User: The target is the divalent-cation tolerance protein CutA from Planctomycetes bacterium K23_9: MISMPDTSHDNQLVICMTTTSSLADAQSIAKTLLDLSLAACIQIDGPIQSHYRWDGATHCDDEYRLMIKTVAVSWLRLKECIQKIYPYEEPEIILVPVRDSTSGYRDWVISQTNDGT

The starting design is a 93-residue minibinder: QTLYELIQALSPEDQAEHREIMDRLIARAAKRDGISSAEARAQLKEEPQLYFPYLLFAYDELYERKARRAGGGSSSSSGPLSEEQRERLYRQQ

In silico complex, binder last:
Amino acid sequence: MISMPDTSHDNQLVICMTTTSSLADAQSIAKTLLDLSLAACIQIDGPIQSHYRWDGATHCDDEYRLMIKTVAVSWLRLKECIQKIYPYEEPEIILVPVRDSTSGYRDWVISQTNDGT
Amino acid sequence: QTLYELIQALSPEDQAEHREIMDRLIARAAKRDGISSAEARAQLKEEPQLYFPYLLFAYDELYERKARRAGGGSSSSSGPLSEEQRERLYRQQ
Repeated sequence: MISMPDTSHDNQLVICMTTTSSLADAQSIAKTLLDLSLAACIQIDGPIQSHYRWDGATHCDDEYRLMIKTVAVSWLRLKECIQKIYPYEEPEIILVPVRDSTSGYRDWVISQTNDGT
Repeated sequence: QTLYELIQALSPEDQAEHREIMDRLIARAAKRDGISSAEARAQLKEEPQLYFPYLLFAYDELYERKARRAGGGSSSSSGPLSEEQRERLYRQQ
């Protein structure tokens, strides 16, 4: 049985990974997430090659990968923001928990995502 | 039902508070970008896919504030939108 987490779970550092087909889309996501304090840092990598099979065929696309550093409590709003800015029918958006980090980095991420209103 | 319709269905007091939250978000973004609040608002309105996240964020914040004000109260606690309602909203353009 998993009890409701205390506030430390809400502040667990996480990485959201997603991809876009253009640098402009990645940049728009990054700016909006920072403006709304839904993430502390977004690193954009690319172009990368994405190889996959779909509908019986093999594809290779150039894409841009976003590595989004944030906290667990922001995940729902962050996911929805990405989906709205970049509406694919089945978007590749995944969440990766961060097992550990330096404390200064974790504290900084928390400070950038807990802006209060 | 669209997000704009949901906002229009709020009480006048809640609509005013939603506008206050939006004004604060836009002013903060404008300061970070080194432009006026009027310019930032105009740029966002020209790109509805970027503006919608601000509107929804402010809607969520409004209800979080309302929940805090009703901390031990008896008022309706109709919280934030359900996941299904949210999914319908972000699929609309």

Where do they meet?

Model: The binder's second, fourth and fifth helices face two helical stretches of the target, around Lys31 to Leu36 and Arg77 to Ile85, and its tail, Asp115 to Thr117. All structures and outcomes here are computed, so binding is predicted from a modelled interface rather than measured. Each mutant is compared with the template, the best design so far.

User: In the binder's fourth helix, Phe57 rests on the target's Leu36 and Leu38. What does F57M do?

Model: It is expected to hurt badly, and the mutant has no reliable docked position. Methionine is hydrophobic too, but probably cannot replace a broad, rigid ring against leucine.

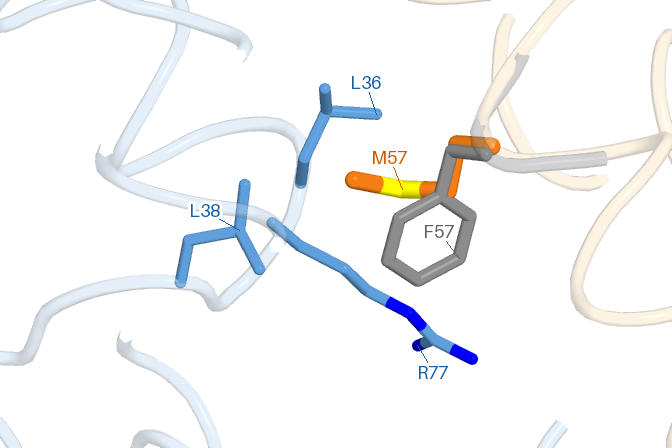
F57M overlaid on the template's pose near the target's Leu36, Leu38 and Arg77, with the old side chain gray, the new one orange and target residues blue. Here and below, any dashes link polar atoms that lie close in one sampled model; the text counts only contacts that most of the models share.

User: What about L89E? Leu89, in the binder's fifth helix, only grazes the target's Lys84.

Model: This is expected to hurt greatly, leaving the binding mode uncertain. So faint a contact doesn't explain the loss; perhaps the leucine supports the binder's own fold.

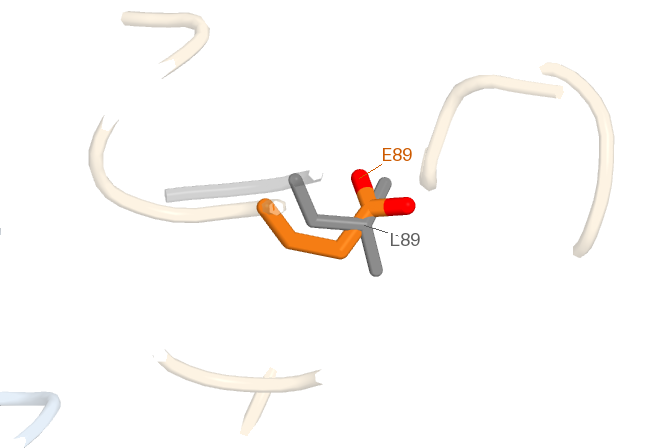
L89E overlaid on the template's pose, with no target residue close enough to draw.

User: The binder's Tyr54, in helix four, hydrogen-bonds to the target's Asp35 and lies against Leu36. How does Y54V fare?

Model: Expect it to hurt severely. No convincing complex emerges, plausibly because valine has neither the hydroxyl for the aspartate nor the ring's reach.

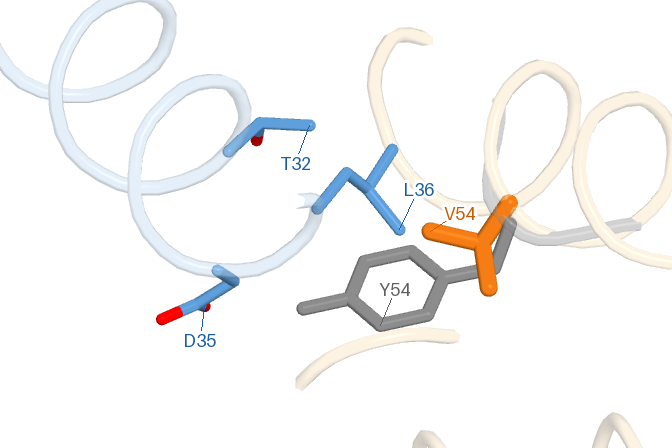
Y54V overlaid on the template's pose beside the target's Thr32, Asp35 and Leu36.

User: And A29V, where the binder's second helix just brushes the target's Asp35?

Model: That is expected to help, and it becomes the template. Val29 still hardly meets Asp35, but the binder's Arg28, Arg32 and Tyr54 gain packing on the target's Asp35, Lys31 and Thr32, respectively. Some contacts go, including the binder's Asp33 salt bridge to Lys31. The extra bulk may act indirectly, adjusting how the helices sit.

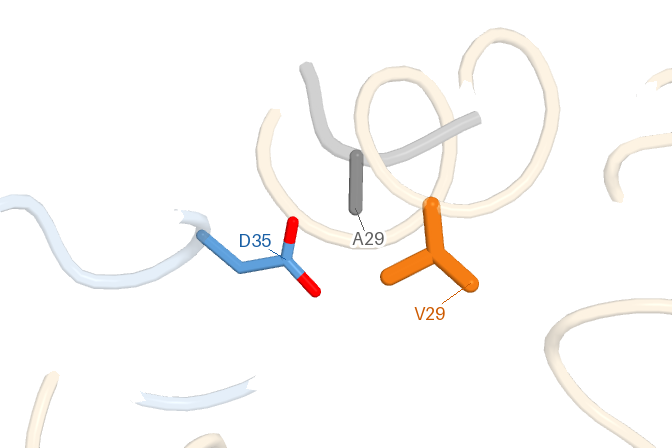
A29V beside the target's Asp35.

User: Tyr90, in the binder's fifth helix, leans on the target's Glu80 and Lys84. What comes of Y90R?

Model: The predicted binding is about unchanged, so the Val29 template stays. Arg90 forms a salt bridge with Glu80 but leaves Lys84, which may be an even trade.

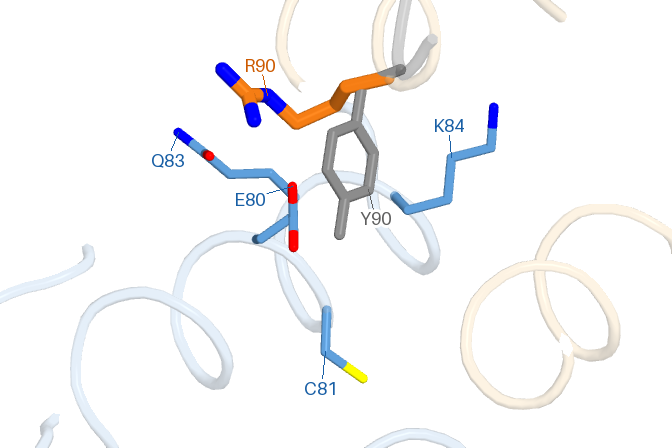
Y90R near the target's Glu80, Cys81, Gln83 and Lys84.

User: The binder's Glu61, in helix four, touches Gly116 in the target's tail. What if E61R reverses its charge?

Model: On this template it is expected to hurt heavily, and the binder cannot be placed with confidence. The contacts offer no explanation, since the target's nearby Asp115 might seem to suit arginine.

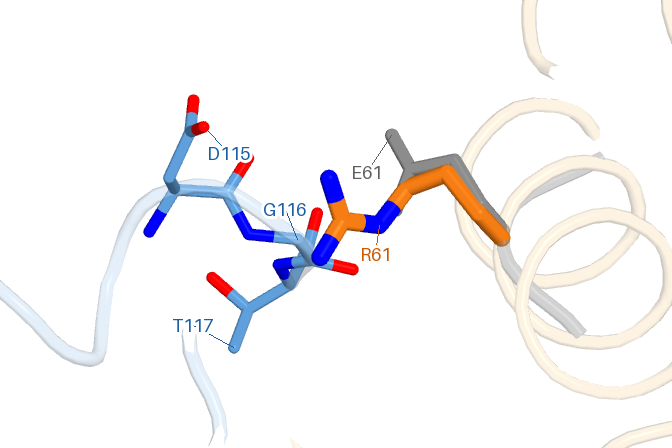
E61R overlaid on the template's pose by the target's Asp115, Gly116 and Thr117.

User: With Val29 present, the binder's Phe57 contacts the target's Leu36 and Gly116. How does F57M do here?

Model: Again it is expected to hurt badly, with no dependable pose. Leu36 is the ring's partner in both templates, which suggests that this packing matters.

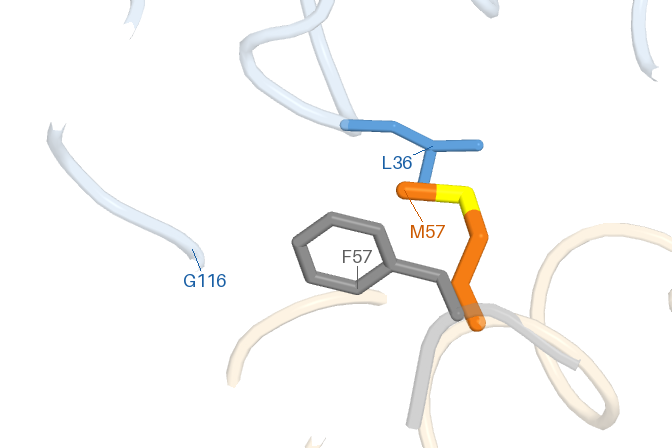
F57M overlaid on the template's pose near the target's Leu36 and Gly116.

User: What does L89K do at the binder leucine that skims the target's Lys84?

Model: It is expected to hurt a great deal. Lys89 makes no lasting contact with the target, and shifts elsewhere don't account for the drop. Both charges fare poorly here, consistent with a structural role for leucine.

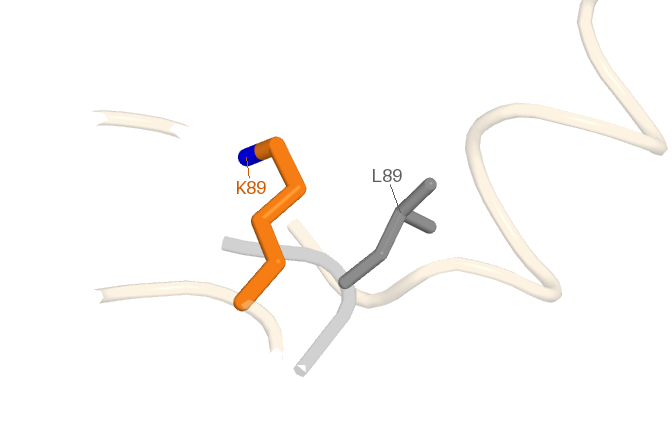
L89K, with no target residue close enough to draw.

User: Ser78 lies in a binder loop, without consistent target contact. What about S78D?

Model: No real change is expected, and the edit is not kept. Asp78 also stays clear of the target, so its charge presumably has little to act on.

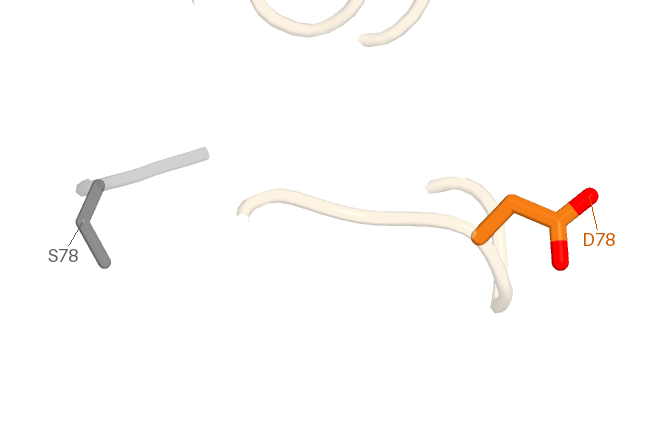
S78D with the old binder overlaid on the new pose and no target residue close enough to draw.

User: How about F52W+Y90R? The binder's Phe52, in helix four, sits on the target's Lys84, and Tyr90 on Glu80 and Lys84.

Model: The pair is expected to help, and both edits join Val29 in the template. Trp52 covers Glu80 as well as Lys84, while Arg90 packs along the target's Glu80, Gln83 and Lys84 and makes a backbone hydrogen bond with Lys84. Y90R alone was neutral, so tryptophan seems to make the difference, alone or with the arginine. Its larger ring can lie across the carbon stems of both charged side chains.

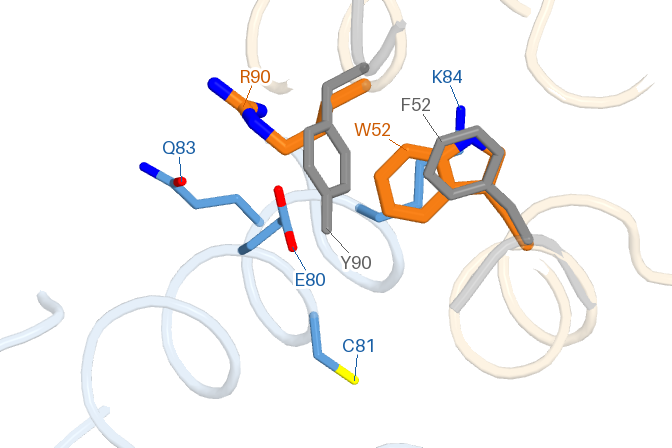
F52W+Y90R by the target's Glu80, Cys81, Gln83 and Lys84.

User: Consider R28L+Y54H. The binder's Arg28, in helix two, packs on the target's Asp35 and hydrogen-bonds to its backbone. Tyr54 also bonds to Asp35, and touches Thr32 and Leu36.

Model: Together they are expected to hurt sharply, and the docking becomes unreliable. Leucine's side chain cannot hydrogen-bond and histidine is shorter than tyrosine, so either could loosen the hold on Asp35.

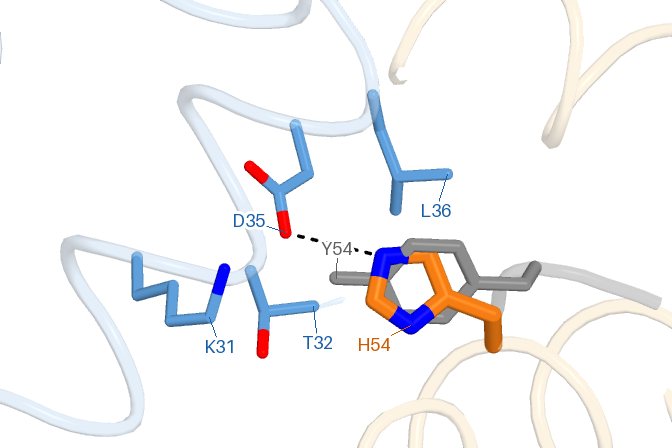
The Y54H edit near the target's Lys31, Thr32, Asp35 and Leu36.

User: And W52I+E64R? The binder's Trp52 spans the target's Glu80 and Lys84, while Glu64, in the same helix, pairs with the target's Arg77.

Model: This mutant is expected to hurt greatly, with no trustworthy complex. Isoleucine offers less surface, and Arg64 would face a like charge, though the two effects cannot be separated.

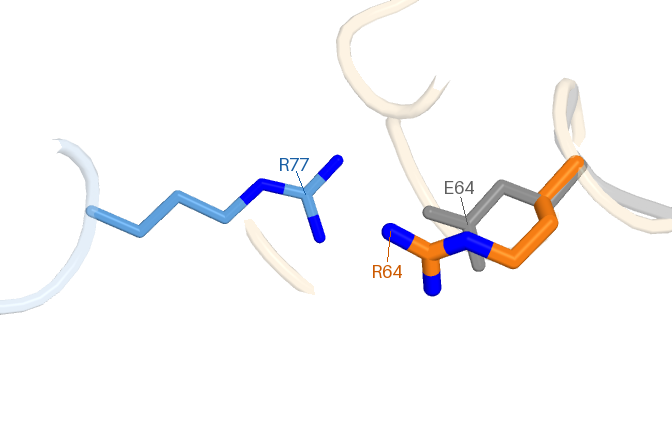
The E64R edit overlaid on the template's pose beside the target's Arg77.

User: In the current template, the binder's Glu61 rests against the target's Thr117. What does E61R do now?

Model: Here it is expected to help, and Arg61 is carried forward. It forms a salt bridge with the target's Asp115 and hydrogen-bonds to both the side chain and backbone of Thr117. The target's Arg77 also trades the binder's Asp60 for Glu83 as a salt-bridge partner. Arginine suits the acidic tail, yet the same edit was harmful before, so Trp52 and Arg90 may set up a pose that lets it engage.

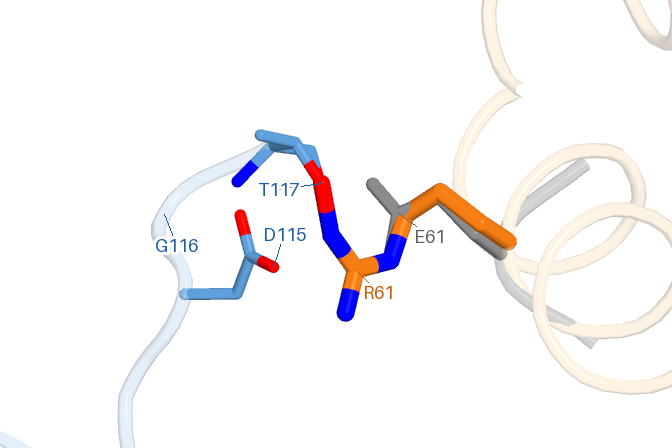
E61R by the target's Asp115, Gly116 and Thr117.

User: In helix four, the binder's Leu50 touches the target's Ser28 and Ile85, and Trp52 covers Glu80 and Lys84. What happens with L50R+W52A?

Model: These edits are expected to hurt substantially. Arg50 gains a hydrogen bond to the target's Thr32 and a salt bridge to Asp35 but abandons Ser28 and Ile85, while Ala52 keeps only Lys84. The new polar contacts apparently cannot repay the lost packing, though neither edit is isolated.

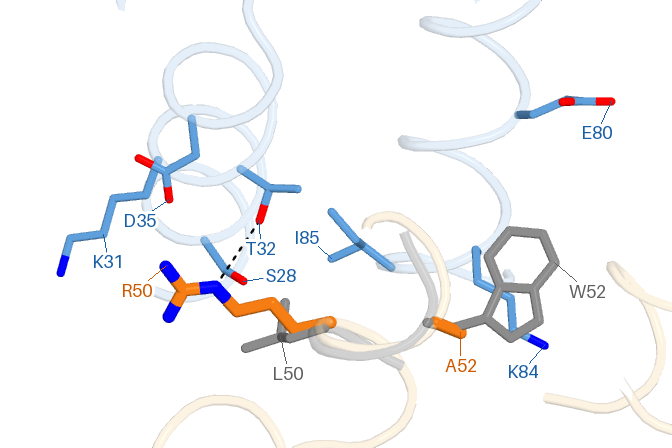
L50R+W52A among the target's Ser28, Lys31, Thr32, Asp35, Glu80, Lys84 and Ile85.

User: What about R90L? The binder's Arg90 lies along the target's Glu80, Gln83 and Lys84, with a backbone hydrogen bond to the last.

Model: Leucine is expected to hurt considerably. It still touches Glu80 and Lys84, but loses Gln83 and the hydrogen bond, and the binder's Trp52 slips off Glu80. Since tyrosine and arginine were comparable earlier, a long side chain with a polar end may matter more than charge.

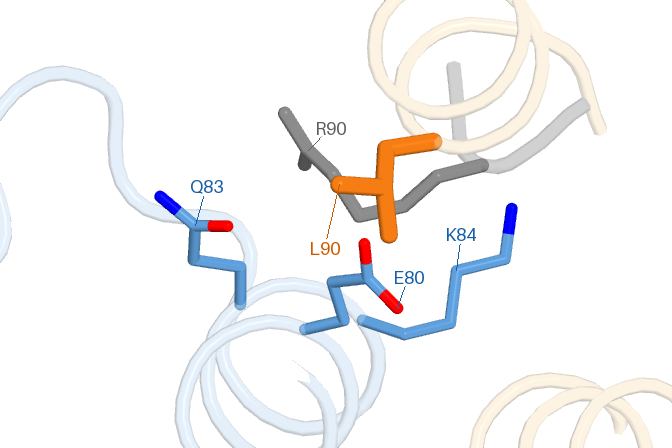
R90L near the target's Glu80, Gln83 and Lys84.

User: And W52K, at the binder tryptophan lying over the target's Glu80 and Lys84?

Model: It too is expected to hurt badly. Lys52 loses Glu80 and puts a positive charge beside Lys84, while the binder's Pro53 leaves the target's Thr32 and Ile85. Repulsion and the missing ring probably both contribute.

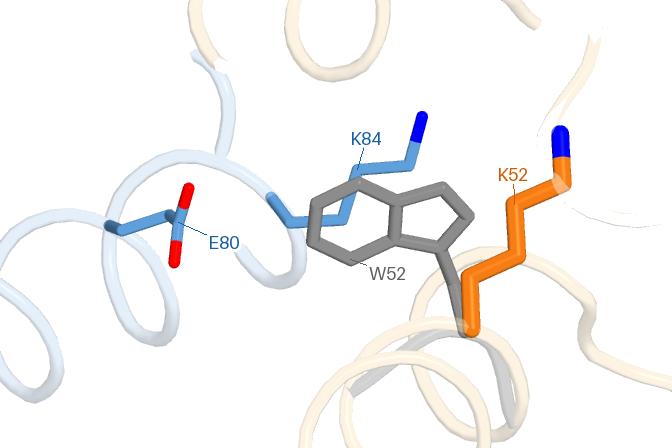
W52K beside the target's Glu80 and Lys84.

User: In helix five, the binder's Glu83 pairs with the target's Arg77, and Arg90 contacts Glu80, Gln83 and Lys84. How does E83D+R90K fare?

Model: Although both charges are preserved, the pair is expected to hurt markedly. Asp83 loses Arg77, perhaps because it is too short. Lys90 hydrogen-bonds to Gln83 and keeps the backbone bond, but no longer packs on Lys84. Either edit could be responsible.

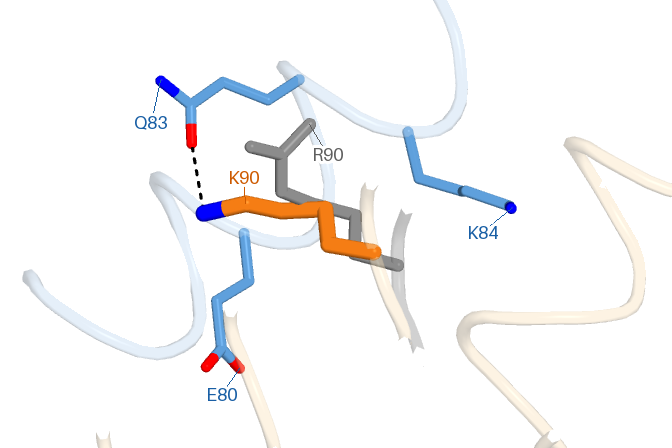
The R90K edit near the target's Glu80, Gln83 and Lys84.

User: What of R28N+R90K? The binder's Arg28 bonds to the backbone of the target's Asp35 and forms a salt bridge with Asp115, while Arg90 lines Glu80, Gln83 and Lys84.

Model: The combination is expected to hurt severely, leaving no credible pose. Asparagine is probably too short to link those aspartates and has no charge, but Lys90 appears in both of these poor mutants and may share the blame.

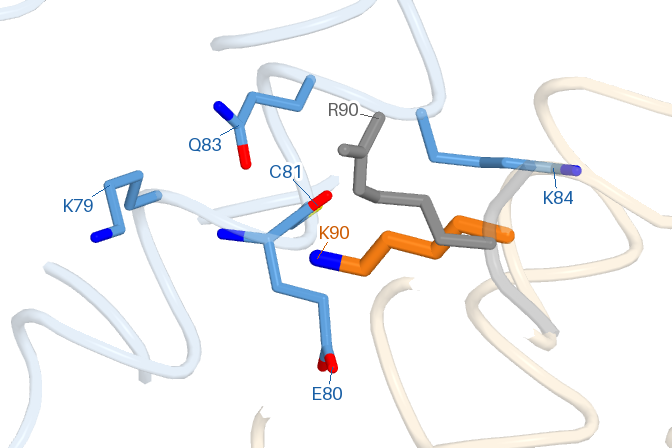
The R90K edit overlaid on the template's pose near the target's Lys79, Glu80, Cys81, Gln83 and Lys84.

User: Which design comes out best overall?

Model: The one carrying A29V+F52W+E61R+Y90R, which has a confidently modelled interface and is predicted to bind far better than the start: QTLYELIQALSPEDQAEHREIMDRLIARVAKRDGISSAEARAQLKEEPQLYWPYLLFAYDRLYERKARRAGGGSSSSSGPLSEEQRERLRRQQ

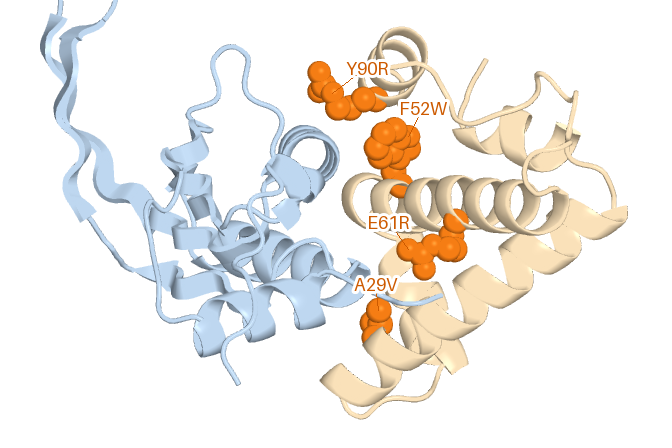
The final complex, with the target pale blue, the binder pale orange and the side chains that differ from the start as orange spheres.

User: So what does this target want from a binder?

Model: The predictions favor aromatic side chains on the binder's fourth helix: Phe57 on the target's Leu36, Tyr54 hydrogen-bonding to Asp35, and Trp52 across Glu80 and Lys84. The binder's Leu50 and Pro53 add packing on the target's Ile85, and Val29 seems to help indirectly.

Around that core they favor long polar side chains. The binder's Arg90 lies along the target's Glu80 to Lys84, Glu83 meets Arg77, and Arg28 and Arg61 reach Asp115, though Arg61 helps only once Trp52 and Arg90 are present.

They disfavor shrinking the aromatics, lysine at binder position 52, leucine at 90 and either charge at 89. Shortening the binder's Arg28 or Glu83 and changing Arg90 to lysine also look risky, though those edits appear only in pairs. A new salt bridge alone is no promise of better predicted binding, especially when it costs packing.